Scientist: The target's only tryptophan lies in the site, against a phenylalanine of our 88-residue minibinder. That target is the 50S ribosomal protein L7ae-like protein from Eubacteriales.

Its sequence is: MNNKFFQFLGLTKKAGKLIEGYNQCEDALSHGRGTLIILSEESAVNTKDKFKRLSIKNVIPLIEGVSNETLGKCLGRPEINVLCVNDKKMTNKLLSLWNEMNESVENTESTESIESVESVESKENNE

The binder starts as: MTYIERISEAAKNGDYREALNQINKLLGMLLEKLKKEPAEKVLKDLKKELKEIDKIAKKYPKMAFLIKSIAKIHGDMLLKQIKKKMAQ

Predicted starting complex, target first:
């Protein structure tokens, strides 16, 4: 498989634009730095909650659901749970590559929380 | 232009950052309303806006993942705040 997203993530690190690890990412985001958050699937619930709040506060995108081993591999680590990109252009490219990687996935799996809000509501036919 | 119209325009143009920005602003506005209005009314508004966002995601499949992802993240956080207020 050709995985341009993870290749470009490695380039982002080489360019000095990748912040790695919980404490460094938390510090950067708390000071308003950072343009993209990436969370591993294995991140603890409280870690995910914290960085999702920072994503909203800082108005930046968040990618999740990637294994911590996959993230680590492209960065020369056995694993890592939290990453933050600090470059707008590189963020735009990473998001474009991420979307391309997922373009054939059309299921609504990512809307489970929205459906929790709507689950008690009867579905109305559109008129 | 409404927030929904701005989100739709951004989605049409493939401008994911602007789409995310407008979704965050829309849901952020609902969070501010929670301070002034009944939680039940804000919940109703949230449900309505999430349905509109879902329509946009369906209309522009290449943007759907990003749009649904941020709507889920922000919507979940807002829902938690709404439920907390309803319990008081």
């Amino acid at each position: 498989m050709n995985n341009k997203f993870f290749q470009f993530l490695g380039l982002t690190k080489k360019a000095g634009k990748l912040i790695e690890g919980y404490n460094q990412c938390e510090d950067a985001l708390s000071h308003g730095r950072g343009t993209l958050i990436i969370l591993s699937e294995e991140s603890a619930v409280n870690t995910k909650d914290k960085f999702k709040r920072l994503s909203i506060k800082n108005v930046i995108p968040l990618i999740e659901g990637v294994s911590n081993e996959t993230l680590g591999k492209c960065l020369g680590r056995p694993e890592i749970n939290v990453l933050c990109v600090n470059d707008k252009k590189m963020t735009n490219k990473l998001l474009s590559l991420w979307n391309e990687m997922n373009e054939s996935v059309e299921n609504t799996e990512s809307t489970e929380s929205i459906e929790s809000v709507e689950s008690v509501e009867s579905k109305e036919n559109n008129e | 232009m409404t927030y929904i119209e701005r989100i739709s325009e951004a989605a049409k143009n493939g401008d994911y950052r602007e789409a995310l920005n407008q979704i965050n602003k829309l849901l952020g506005m609902l969070l501010e309303k929670l301070k002034k209005e009944p939680a039940e009314k804000v919940l109703k508004d949230l449900k309505k806006e999430l349905k509109e966002i879902d329509k946009i995601a369906k209309k522009y499949p290449k943007m759907a993942f990003l749009i649904k992802s941020i709507a889920k993240i922000h919507g979940d956080m807002l829902l938690k705040q709404i439920k907390k207020k309803m319990a008081q």

Colleague: Every structure here is predicted, and every effect comes from comparing computed interfaces, not from measurement. Each mutant carries one binder substitution and is judged against the parent, the best design so far.

Scientist: Lys72, in binder helix 4, rests against target Ser113. What happens to affinity with Lys72Phe?

Colleague: Predicted affinity holds steady. The ring meets the same serine, so the charge seems dispensable.

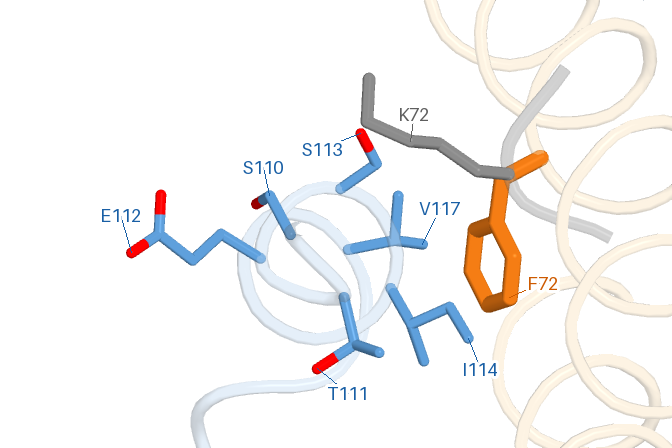
Lys72Phe near target Ser113 and Ile114, with the old side chain gray, the new one orange and target residues blue. Only one of the repeated predictions is pictured each time, with dashes for its possible hydrogen bonds; a bond that most other predictions lack is treated as absent in the text.

Scientist: Arg17, in helix 2, only grazes target Thr35, Lys88 and Asn92. Is binding lost with Arg17Asp?

Colleague: Yes, predicted binding declines. The mutant can't be placed on the target with confidence, so contacts offer no explanation.

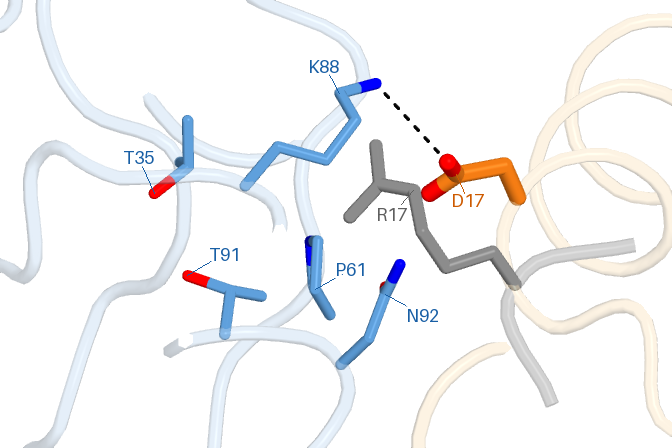
Arg17Asp with target Thr35, Lys88 and Asn92.

Scientist: Asp76, in helix 4, brushes target Ser113. Can Asp76Glu out-bind the parent?

Colleague: No, it's predicted to tie. The longer acid finds no stable partner, and there was probably little to lose.

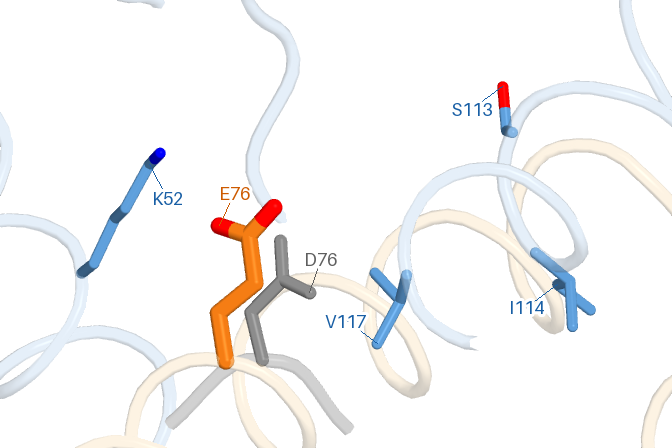
Asp76Glu with target Lys52 and Ser113.

Scientist: Leu50, in helix 3, leans on target Ile114. What's your verdict on Leu50Phe?

Colleague: Neutral; modelled binding is flat. The ring meets target Val117 instead, while binder Lys47 and Leu79 lose that valine, which looks like an even trade.

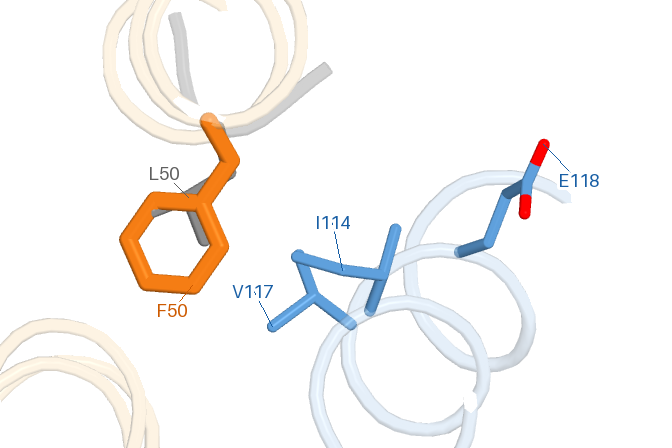
Leu50Phe with target Ile114 and Val117.

Scientist: The backbone of Lys62, in helix 4, hydrogen-bonds to target Asn99. Is Lys62Tyr an upgrade?

Colleague: No, a predicted downgrade, with no reliable binding arrangement. Tyrosine has the same backbone atoms, so that bond alone doesn't explain it.

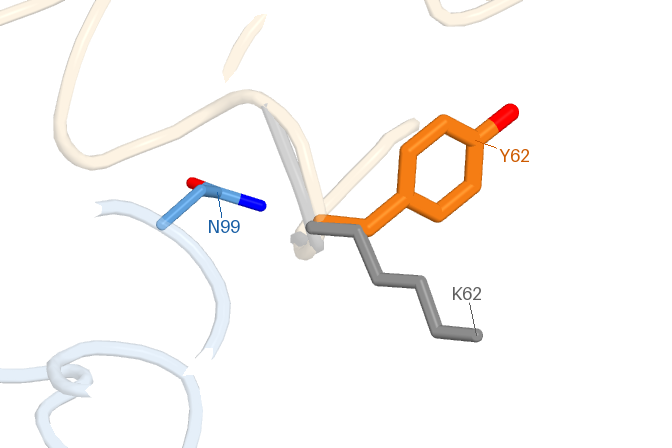
Lys62Tyr near target Asn99, with the mutant laid onto the parent's pose.

Scientist: Lys47, in helix 3, touches target Val117. How does affinity respond to Lys47Ile?

Colleague: It's expected to stay level. Isoleucine touches target Val117 and Glu118, and binder Asn24 gains a hydrogen bond to the backbone of target Ile56. Binder Lys72 leaves target Ser113, perhaps offsetting those gains.

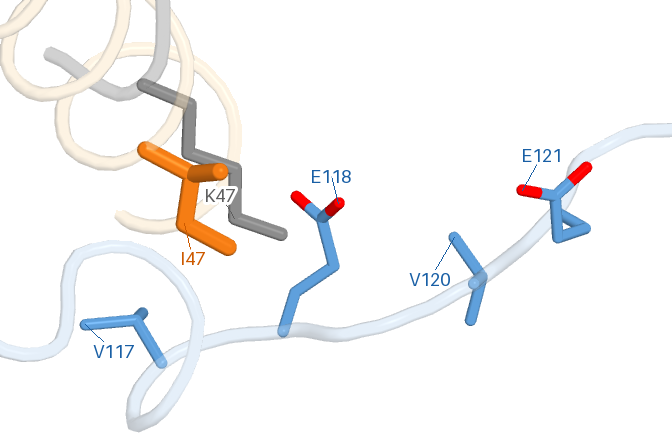
Lys47Ile with target Val117 and Glu118.

Scientist: Back to Leu50 and its contact with target Ile114. Does Leu50His cost any binding?

Colleague: No, it's preserved in the prediction, as is that contact. Binder Arg17, Leu20 and Asn24 gain contacts while Lys47 and Lys72 lose theirs. With both phenylalanine and histidine tolerated, position 50 seems permissive.

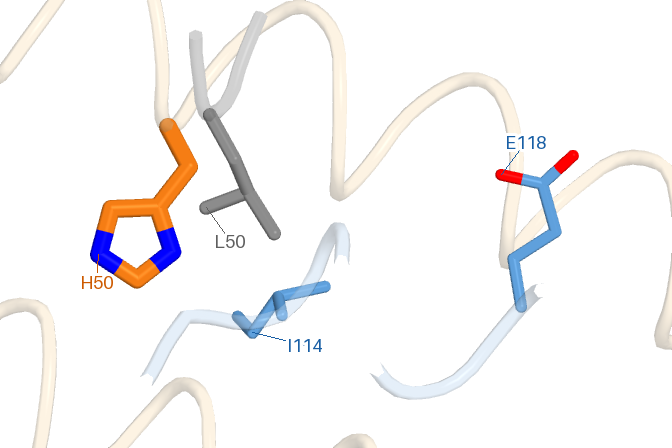
Leu50His with target Ile114 and Glu118.

Scientist: The parent still has Lys72 against target Ser113. Can Lys72Met beat it?

Colleague: No, the computed result is a tie. Methionine moves to target Ile114, but neither nonpolar replacement here brings an advantage.

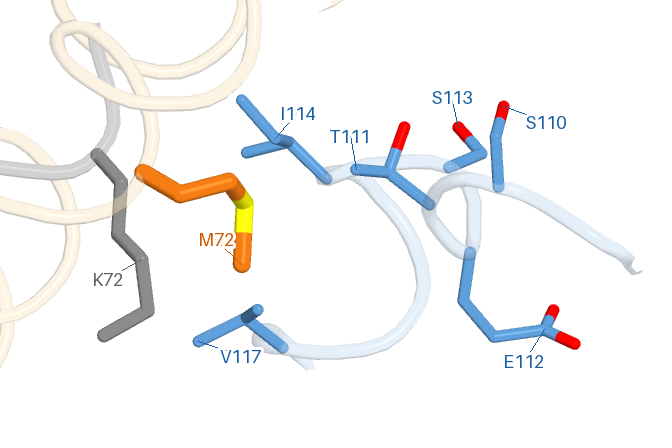
Lys72Met with target Ser113 and Ile114.

Scientist: Met77, in helix 4, lies against target Lys52, Arg53 and Ile56. How do you judge Met77Phe?

Colleague: Favourable; predicted binding goes up sharply, and this becomes the parent. Phenylalanine keeps those partners and adds target Asp49. Its broad, rigid ring probably fits better over the isoleucine and the carbon stems of the charged residues. Elsewhere, binder Arg17 gains a backbone hydrogen bond with target Asn92, and binder Leu20 and Leu50 reach target Leu95 and Val117, respectively.

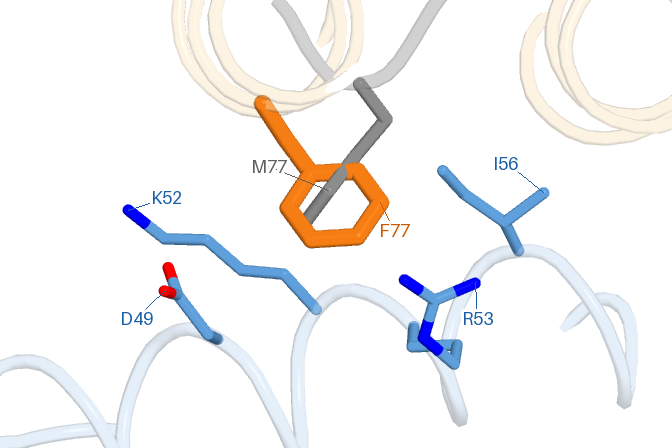
Met77Phe with target Asp49, Lys52, Arg53 and Ile56.

Scientist: In this parent, His74 of helix 4 hydrogen-bonds to target Ser55 and touches Ile56. Is His74Leu an improvement?

Colleague: No, more of a sidegrade, as modelled. Leucine gives up the hydrogen bond but stays on Ile56, suggesting that nonpolar contact is enough here.

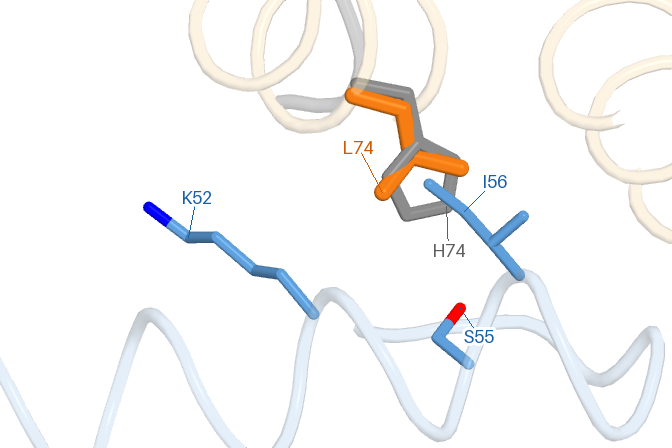
His74Leu with target Ser55 and Ile56.

Scientist: Next door, Ile73 nestles against target Lys52, Leu62 and Glu64. What does Ile73Gln do to affinity?

Colleague: Predicted affinity falls steeply. Glutamine touches Leu62 and hydrogen-bonds to its backbone, but loses the other partners, and binder Ile70 comes off that leucine. The new bond probably can't repay the lost packing and the cost of stripping water from an amide.

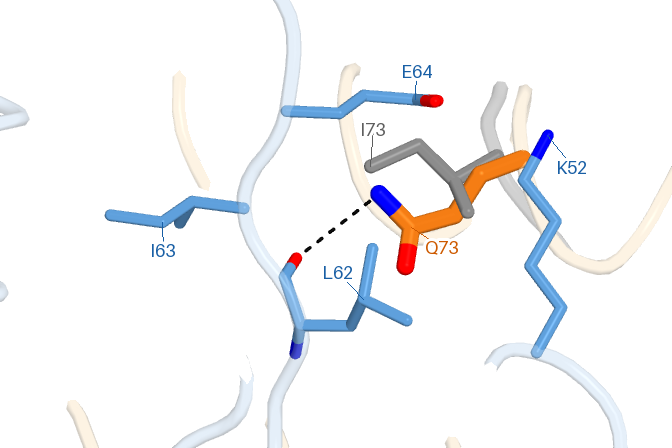
Ile73Gln with target Lys52, Leu62 and Glu64.

Scientist: Our Phe77 covers target Asp49, Lys52, Arg53 and Ile56. Is binding lost with Phe77Glu?

Colleague: Yes, computed binding declines greatly. The ring's packing disappears, and the acid sits near the negative Asp49. Despite its lysine and arginine, this patch apparently suits a broad nonpolar group better than a negative charge.

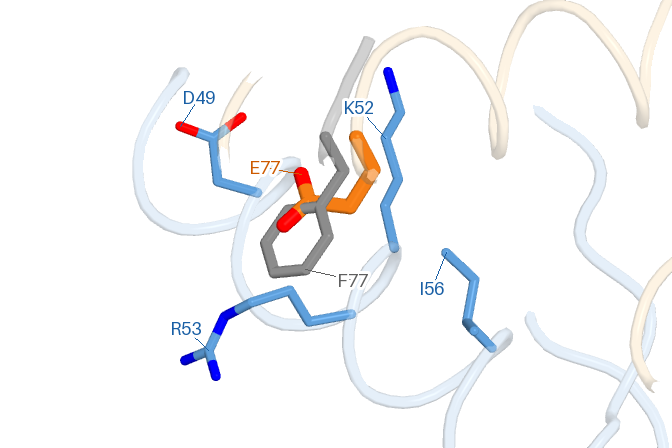
Phe77Glu with target Asp49, Lys52, Arg53 and Ile56.

Scientist: Leu43, in helix 3, has no consistent contact with the target. Can Leu43Met bind more tightly than the parent?

Colleague: No, they're predicted to finish level. Methionine reaches target Val120, but binder Leu50 loses target Val117, so the changes may cancel.

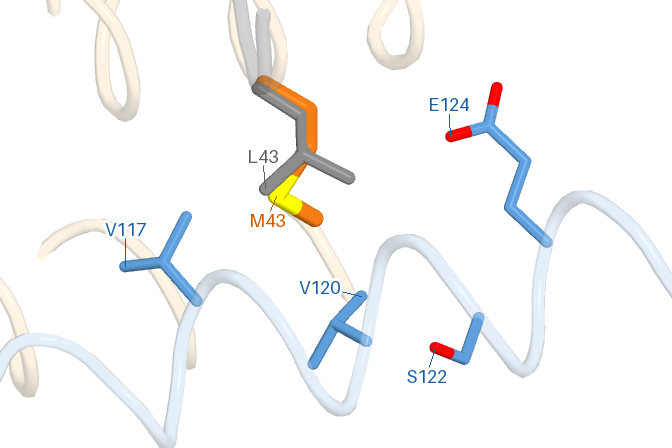
Leu43Met with target Val117 and Val120.

Scientist: Binder Pro61, in helix 4, just skims target Glu103. What verdict does Pro61Tyr get?

Colleague: Unfavourable; modelled binding goes down. Tyrosine likewise only skims Glu103, and binder Leu50 loses target Val117. Leu43Met loses that too without penalty, so contacts explain little. Proline's constrained backbone may help shape the binder here.

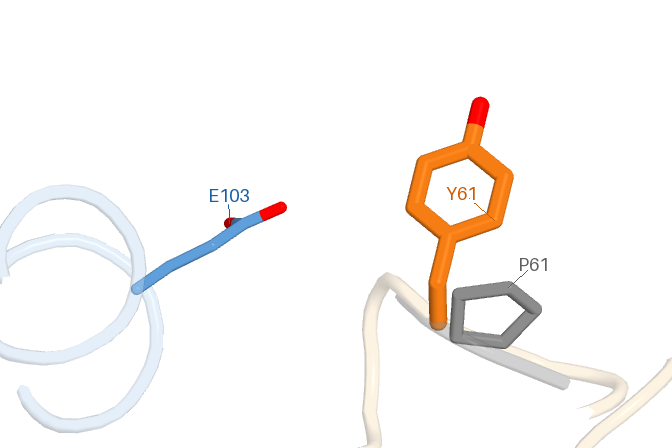
Pro61Tyr with target Glu103.

Scientist: Tyr16, in helix 2, now lies along target Leu95, Ser96 and Asn99. Is Tyr16Lys an upgrade?

Colleague: Yes, a predicted upgrade, and it joins Met77Phe in the parent. Lysine keeps the same partners, while binder Arg17 trades its backbone bond with target Asn92 for contact with Leu95. Lysine's carbon chain may stand in for the ring, but the contacts don't clearly explain the gain.

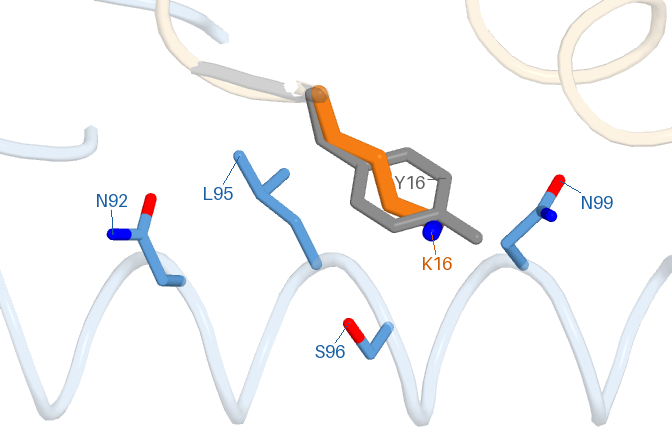
Tyr16Lys with target Leu95, Ser96 and Asn99.

Scientist: Asn21, on the same helix, touches target Val59. What happens to affinity with Asn21Trp?

Colleague: It's predicted to fall. Tryptophan still touches only Val59. Binder Asn24 gains a hydrogen bond to target Ser55, but binder Arg17 and His74 lose target Leu95 and Lys52, respectively. The bulk may nudge the binder out of position.

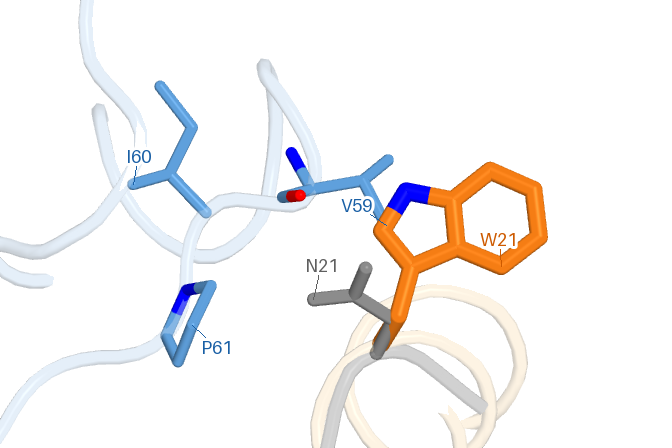
Asn21Trp with target Val59, Ile60 and Pro61.

Scientist: Gln81, in helix 4, hydrogen-bonds to target Arg53. Does binding suffer with Gln81Lys?

Colleague: Yes, predicted binding drops heavily. Lysine makes no lasting contact. It can't accept a hydrogen bond from arginine as glutamine can, and their positive charges probably repel.

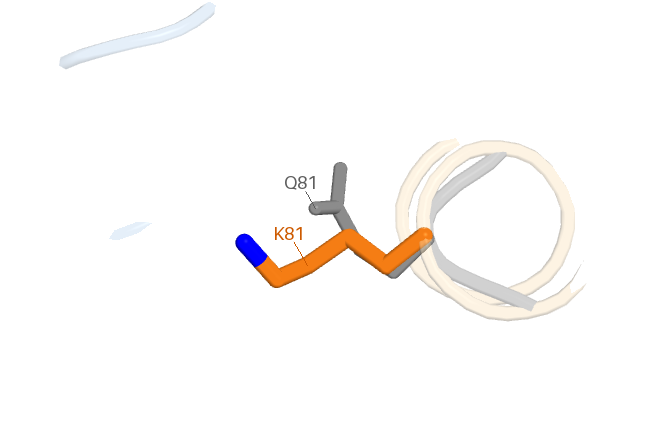
Gln81Lys, with the parent laid onto the mutant's pose and no target residue near enough to draw.

Scientist: Asn24, in helix 2, touches target Val59 and hydrogen-bonds to the backbone of target Ile60. Can Asn24Val out-bind the parent?

Colleague: Yes, by a wide predicted margin, so it's carried forward. Valine gives up the hydrogen bond and settles against target Ile56 and Val59, a nonpolar surface that probably suits it better than an amide. Binder Ile70 gains target Pro61, and binder Arg17 swaps target Leu95 for its backbone bond with Asn92 again. Binder Lys35 also no longer sits near target Lys57, which may ease repulsion.

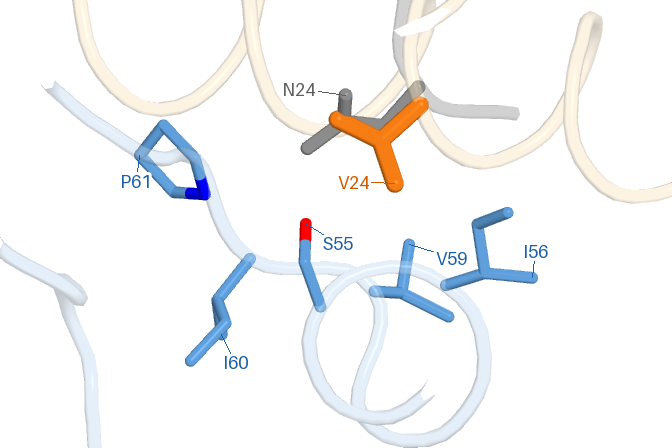
Asn24Val with target Ile56, Val59 and Ile60.

Scientist: Which design comes out best overall?

Colleague: Tyr16Lys+Asn24Val+Met77Phe, which has a confidently modelled interface and is predicted to bind far better than the start.

Its sequence is: MTYIERISEAAKNGDKREALNQIVKLLGMLLEKLKKEPAEKVLKDLKKELKEIDKIAKKYPKMAFLIKSIAKIHGDFLLKQIKKKMAQ

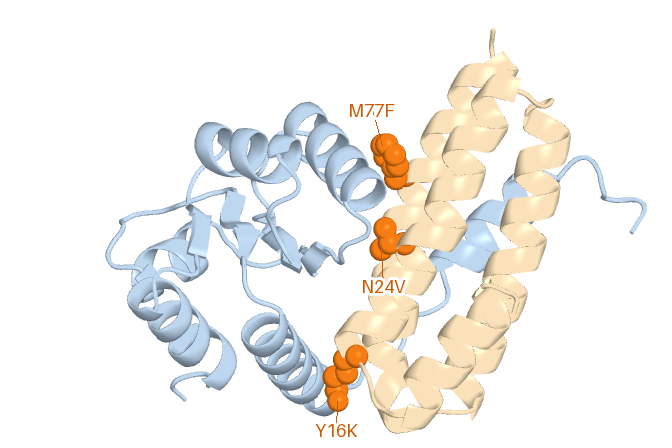
The final complex, with the target pale blue, the binder pale orange and the side chains of Tyr16Lys+Asn24Val+Met77Phe as orange spheres.

Scientist: So what does this target want from a binder?

Colleague: The predictions favour nonpolar packing around target Ile56, Val59 and Leu62, supplied by an aromatic ring at binder position 77, isoleucine at 73 and a compact valine at 24. They also favour glutamine at 81 to pair with target Arg53, and lysine over tyrosine at 16. Binder Phe65 rests on the target's tryptophan, Trp98, and binder Lys80 forms a salt bridge with target Asp49, though no mutant tests either.

Binder positions 43, 47, 50, 72, 74 and 76 accept the substitutions tried without benefit. The predictions argue most strongly against glutamine at 73, an acid at 77 and a positive charge at 81, and also against aspartate at 17 and large aromatics at 21, 61 and 62.